Client: The target is a bacterial Nif11 domain-containing protein, or possibly one domain of it: MLIQEILTKTGESTQSIVREHLMLQGFAKQSRYQAECALFEKKYGCTLDQFKQQLSVKEQENFVAEDDLLDWEYASAALEWWNDCLKSLRHVA

The starting binder is a nanobody, numbered sequentially along its chain: QVQLVEYGGGSVQAGGYLRLSCVASGSNFILYTMGWYRQAPGKERELVASITGRRSTNYADSVKGRFTISRDNAKNTVYLQMNSLKPEDTAVYYCAAENFTSTTYGYWGQGTQVTVSS

In silico complex, binder last:
């Protein structure tokens, strides 16, 4: 009831406030995962796809590189997910 | 949507071992935290083990040191290696997937029976 009074006074809809909150969260997550992907690109000097190919042909185990591959793949998938989320939020009527 | 199918259940003597697998269908498997739950007759369903997309694991105290959860993201599969099995481990084992942005498991398999006889 108090929240509804505030919404009435400001002219804000609940949907608009939720959308803005999700967009702010999405931008923060996007920035984090972009930075994580960029750090791996700098560390290995290649793209994720090139890194995956390099590791698939090596005979020796490289635990650090395999752990980094997992973290990089996760960050890349998460970045894509938040990019899609933000795109959808921008088109919400 | 994620569909989960468990494999590897069966009967074994105490002290034995089994390996369960759970194959997930759908996209973005790496983003899901995967878990194994079990439910014995007359008891509530309990978490056995979980593993995040970054392979961080968590285990119930009753299985620590005996069970190992792992995942193969290329095969969309999560595994539970169960060693030193006890009759108390007898239950239906369920594979579960947590939604990427949620704290609750949203997807469940149909379960596989594990029976440990003394």
């Amino acid at each position: 009831m108090l929240i509804q009074e505030i919404l009435t006074k400001t002219g804000e809809s609940t949907q608009s406030i939720v959308r803005e909150h999700l967009m702010l969260q999405g931008f923060a997550k996007q920035s984090r995962y972009q930075a994580e992907c960029a750090l791996f690109e700098k560390k290995y000097g290649c793209t994720l796809d090139q890194f995956k190919q390099q590791l698939s042909v090596k005979e020796q185990e490289n635990f650090v590189a395999e752990d980094d591959l997992l973290d990089w793949e996760y960050a890349s998938a998460a970045l894509e997910w938040w990019n899609d989320c933000l795109k959808s939020l921008r088109h919400v009527a | 949507q994620v569909q989960l199918v468990e494999y590897g259940g069966g009967s074994v003597q105490a002290g034995g071992y089994l390996r369960l697998s759970c194959v997930a269908s759908g996209s973005n498997f790496i983003l899901y935290t995967m878990g194994w739950y079990r439910q014995a007759p007359g008891k509530e369903r309990e978490l056995v083990a979980s593993i995040t997309g970054r392979r961080s694991t968590n285990y119930a105290d009753s299985v620590k040191g005996r069970f190992t959860i792992s995942r193969d993201n290329a095969k969309n599969t999560v595994y539970l290696q169960m060693n030193s099995l006890k009759p108390e481990d007898t239950a239906v084992y369920y594979c579960a997937a947590e939604n990427f942005t949620s704290t609750t498991y949203g997807y469940w398999g149909q379960g596989t029976q594990v029976t440990v006889s003394s």

Where does it sit?

Consultant: On a helical surface. In the binder's CDR1, Ile30 and Leu31 cover the region around the target's Tyr74. In CDR2, Arg55 meets the target's Leu70, while Arg54 touches Tyr74, pairs with Glu36 and lies near the like-charged Arg32. In CDR3, Phe100 and Thr101 reach the target's Trp81 and Trp82. All structures and binding effects here come from prediction, not measurement. Each trial is compared with the best design so far, the template.

Client: The first trial is F100M. The binder's Phe100 lies against the target's Ala78, Trp81 and Trp82. What happens?

Consultant: The edit is predicted to be tolerated, with no clear gain, so the template stays. Met100 retains only the Trp81 contact, but a sizeable nonpolar side chain apparently suffices.

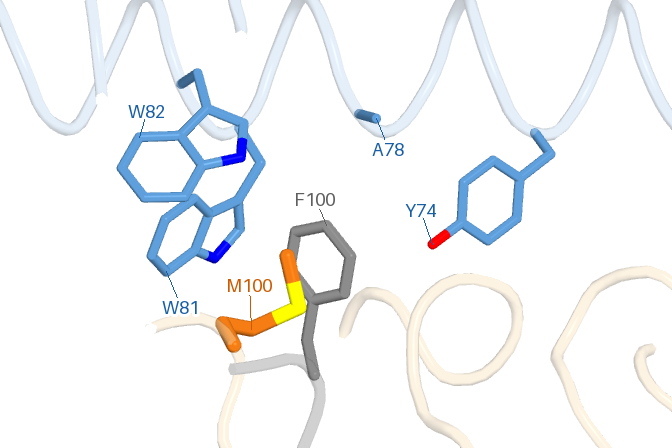
F100M near the target's Ala78, Trp81 and Trp82, with the old side chain gray, the new one orange and target residues blue. The close-ups each come from a single predicted structure, whose polar contacts are dashed; the text goes by what most predictions agree on, which may be fewer bonds.

Client: What about L31F? The binder's Leu31 nestles among the target's Tyr74, Ala77, Ala78 and Trp81.

Consultant: Predicted affinity is far lower, and the edit is dropped. The binder cannot be placed reliably, so there are no new contacts to read. Perhaps a rigid ring fits poorly where leucine sits close to the helix.

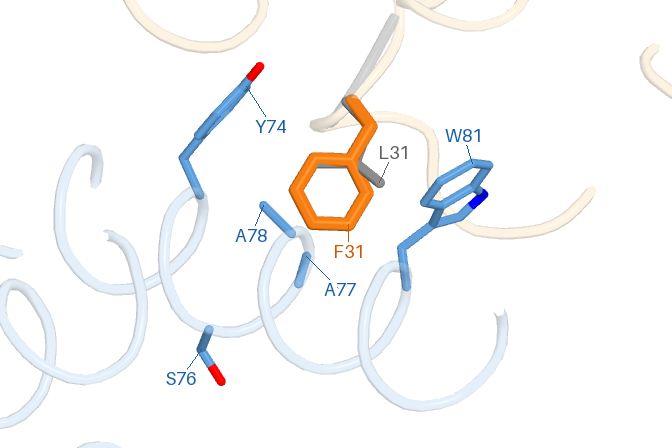
L31F laid onto the earlier design's pose, near the target's Tyr74, Ala77, Ala78 and Trp81.

Client: And F100D, replacing the ring that meets the target's Ala78, Trp81 and Trp82?

Consultant: It comes out behind in the prediction, with an uncertain pose, so Phe100 stays. Aspartate is short and charged, and probably pays to shed water beside these nonpolar surfaces.

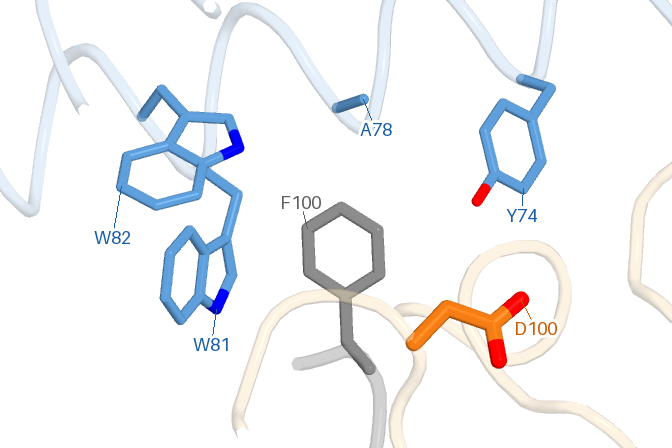
F100D laid onto the earlier design's pose, near the target's Ala78, Trp81 and Trp82.

Client: Next come G53L and R55Y together. The binder's Gly53 grazes the target's Leu70 and Tyr74, and Arg55 rests on Leu70.

Consultant: The pair is predicted to be very damaging and is discarded. With no dependable pose and both edits made at once, the cause remains open.

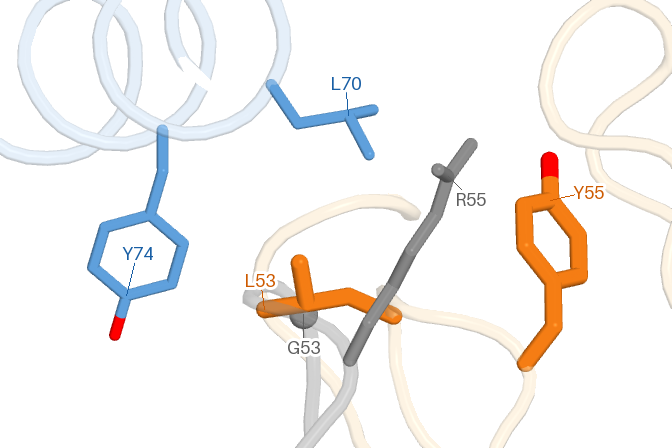
G53L and R55Y near the target's Leu70 and Tyr74.

Client: How does I30W fare? The binder's Ile30 touches the target's Glu73 and Tyr74.

Consultant: It is predicted to bind much more weakly, so the template holds. No trustworthy arrangement emerges; the indole may be too bulky for that spot.

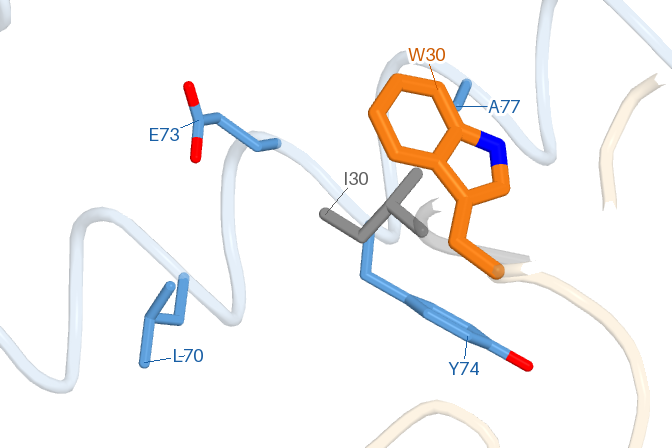
I30W near the target's Glu73 and Tyr74.

Client: Then I30R, at the same position beside the target's Glu73 and Tyr74?

Consultant: Predicted affinity is lower, and Ile30 remains. Arginine could in principle pair with Glu73, but the pose is too uncertain to show it. Together with the tryptophan result, this suggests a preference for a compact nonpolar side chain.

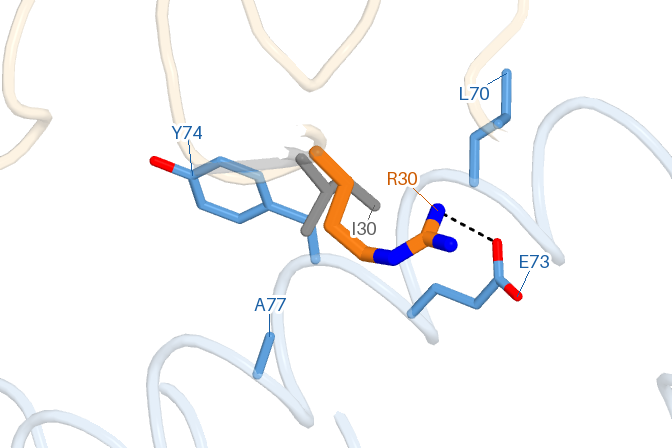
I30R near the target's Glu73 and Tyr74.

Client: Now G53Y alone, where the binder's glycine only skims the target's Leu70 and Tyr74.

Consultant: It comes out far ahead in the prediction and becomes the template. Tyr53 lies against the target's Leu70, Asp71 and Tyr74 and hydrogen-bonds to Asp71. The ring likely fills space that glycine leaves empty, while offering the acid a polar partner. The binder's Arg54 shifts toward Asp67, giving up its Glu36 salt bridge but escaping Arg32, and Leu31 loses touch with Trp81.

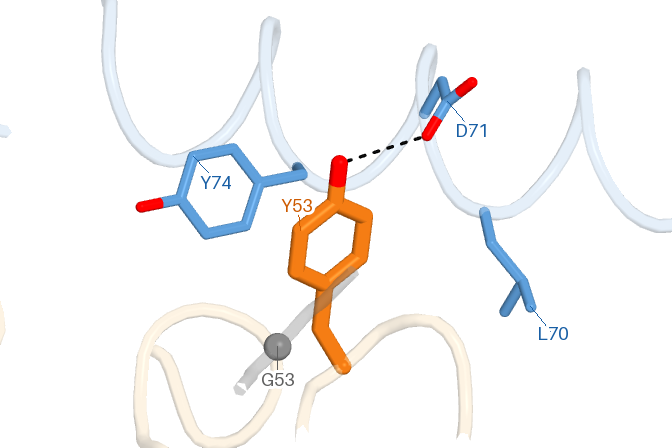
G53Y near the target's Leu70, Asp71 and Tyr74.

Client: What of E98K with T103S? Neither of these CDR3 residues makes steady contact with the target.

Consultant: The pair is predicted to be advantageous, and both edits enter the template. The new residues make no steady contact either, but the binder's Leu31 regains the target's Trp81, and Phe100 reaches Tyr33. Loop shape or added positive charge near an acidic site might matter, though neither edit can be credited alone.

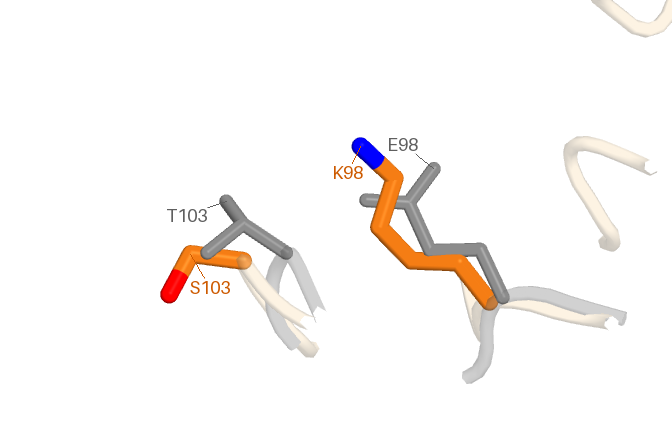
E98K and T103S, with no target residue close enough to be drawn.

Client: And R54K? The binder's Arg54 now forms salt bridges with the target's Asp67 and Asp71.

Consultant: Predicted affinity is about the same, so Arg54 stays. Lysine keeps both salt bridges and touches the target's Leu70, while Tyr53 sits less snugly against Asp71. Arginine's particular shape seems unnecessary.

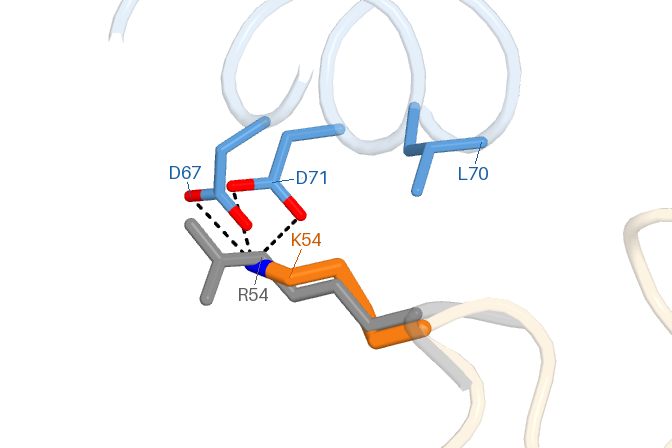
R54K near the target's Asp67, Leu70 and Asp71.

Client: Take L31V with Y53R. The binder's Leu31 meets the target's Tyr74, Ala77, Ala78 and Trp81; Tyr53 meets Leu70 and Tyr74 and hydrogen-bonds to Asp71.

Consultant: This variant falls far behind in the prediction and is set aside. Its placement is unreliable. Valine has less reach and arginine lacks the aromatic ring, so either or both could be responsible.

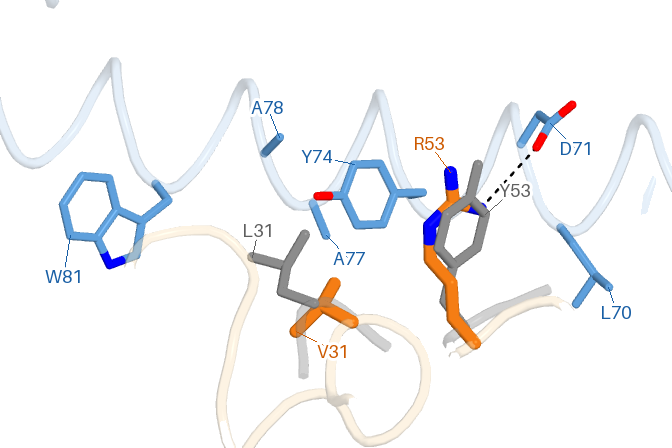
L31V and Y53R near the target's Leu70, Asp71, Tyr74, Ala78 and Trp81.

Client: What does N99F do? The binder's Asn99 just brushes the target's Trp81.

Consultant: It is predicted to bind more tightly and becomes the template. Phe99 settles against Trp81, although the binder's Leu31 loses that contact. A phenyl ring probably covers the broad indole better than a small polar amide does.

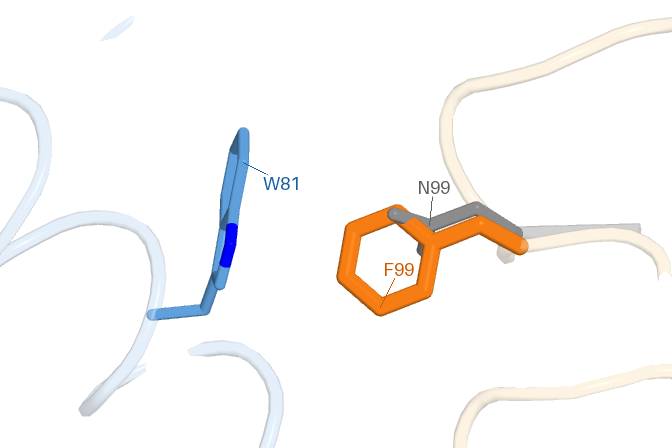
N99F beside the target's Trp81.

Client: Then F100T. The binder's Phe100 now spans the target's Tyr33, Tyr74, Ala78, Trp81 and Trp82.

Consultant: The edit is predicted to be damaging, so Phe100 is retained. Thr100 touches only Tyr74, forming a hydrogen bond with it. The binder's Thr101 loses Trp81 while Leu31 regains it. The hydrogen bond apparently cannot replace the lost nonpolar coverage.

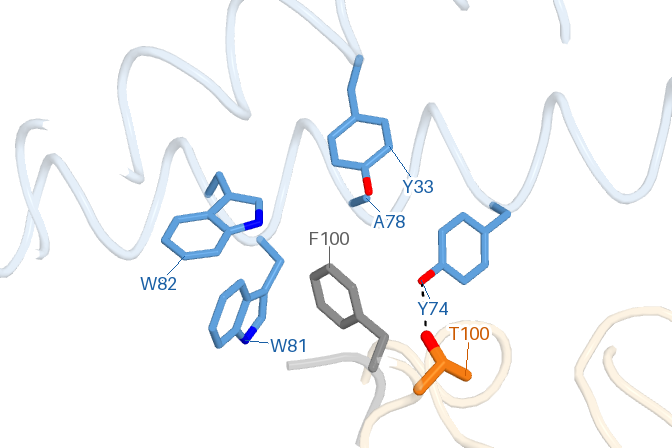
F100T near the target's Tyr33, Tyr74, Ala78, Trp81 and Trp82.

Client: How about R55W? The binder's Arg55 now has only a glancing contact with the target's Leu70.

Consultant: It comes out level in the prediction, leaving the template unchanged. Trp55 finds no steady partner, though the binder's Arg54 picks up a salt bridge with the target's Asp67. Position 55 seems peripheral in this template.

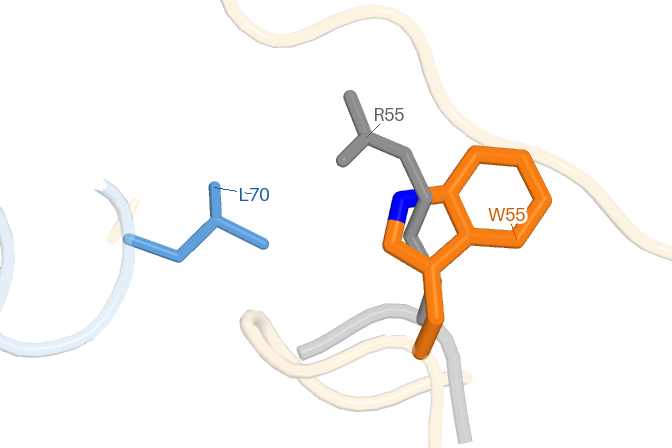
R55W near the target's Leu70.

Client: Consider Y53W with F100Y. The binder's Tyr53 sits by the target's Leu70, Asp71 and Tyr74, and Phe100 in the aromatic patch around Ala78.

Consultant: Predicted affinity is much lower, and neither edit is kept. Trp53 holds the same neighbors but lacks the hydrogen bond to Asp71. Tyr100 hydrogen-bonds to the target's Trp82, yet rests only against Tyr74. The binder's Arg54 also draws back from Asp67, and Thr101 from Trp81. Both sites seem disturbed, and the loss cannot be divided between the edits.

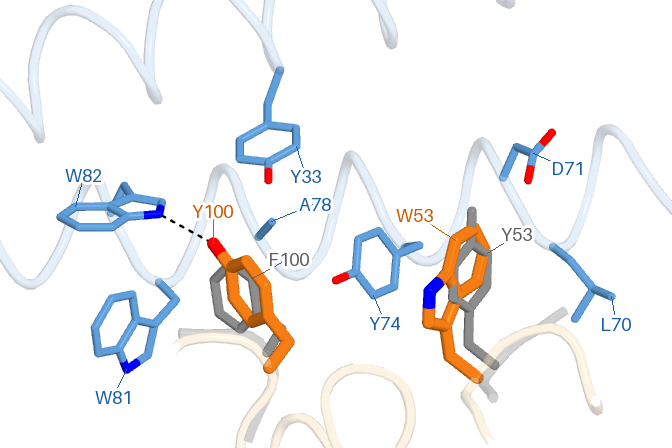
Y53W and F100Y near the target's Leu70, Asp71, Tyr74, Trp81 and Trp82.

Client: And I30H with L31W? The binder's Ile30 touches the target's Glu73 and Tyr74, and Leu31 touches Tyr74, Ala77 and Ala78.

Consultant: The combination is predicted to be severely damaging, so the template stands. There is no credible pose or way to separate the edits, but the result agrees with the earlier losses from rings at either position.

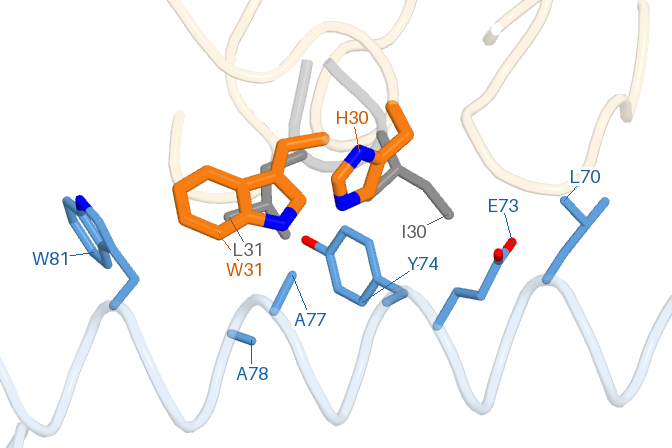
I30H and L31W near the target's Glu73, Tyr74, Ala77 and Ala78.

Client: What about R54A? The binder's Arg54 lies against the target's Asp67 and Asp71, with a salt bridge to the latter.

Consultant: It is predicted to be tolerated, without a clear gain, so Arg54 remains. Ala54 merely grazes the target's Leu70. The salt bridge evidently adds little, perhaps because water competes for these charges.

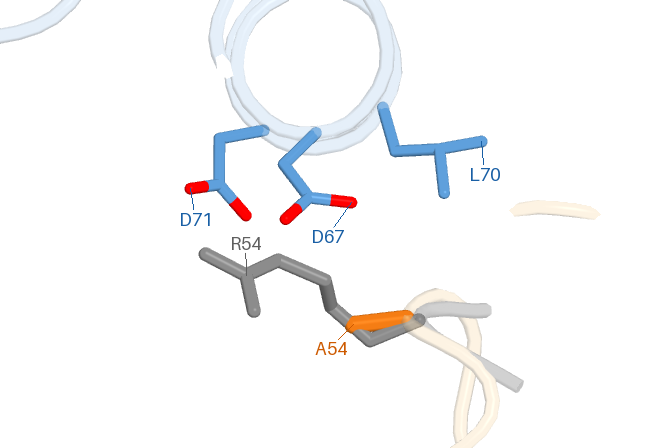
R54A near the target's Asp67, Leu70 and Asp71.

Client: Which design is best overall?

Consultant: The one carrying G53Y, E98K, N99F and T103S. It comes out far ahead of the start in the prediction, with a confidently modelled interface.

Its sequence is: QVQLVEYGGGSVQAGGYLRLSCVASGSNFILYTMGWYRQAPGKERELVASITYRRSTNYADSVKGRFTISRDNAKNTVYLQMNSLKPEDTAVYYCAAKFFTSSTYGYWGQGTQVTVSS

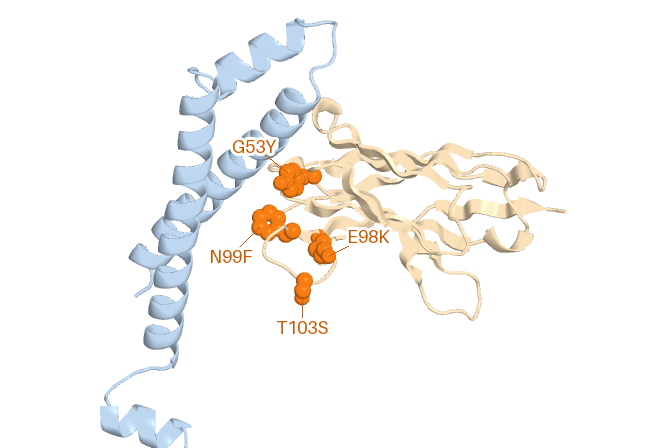
The whole final complex, with the target pale blue, the binder pale orange and side chains that differ from the start as orange spheres.

Client: So what does this target want from a binder?

Consultant: The predictions favor well-fitted nonpolar coverage of its helical face. Keep the binder's aliphatic Ile30 and Leu31 around the target's Tyr74. At binder position 53, they favor tyrosine, lying against Leu70 and Tyr74 and hydrogen-bonding to Asp71. Positions 99 and 100 suit phenylalanine, covering the target's tryptophans alongside the binder's Thr101; methionine is also tolerated at 100 in the starting design. Lys98 and Ser103 are favored as a pair, for unclear reasons, while positions 54 and 55 look permissive. The predictions argue against bulky rings at 30 or 31, arginine at 30, and short polar or charged side chains at 100.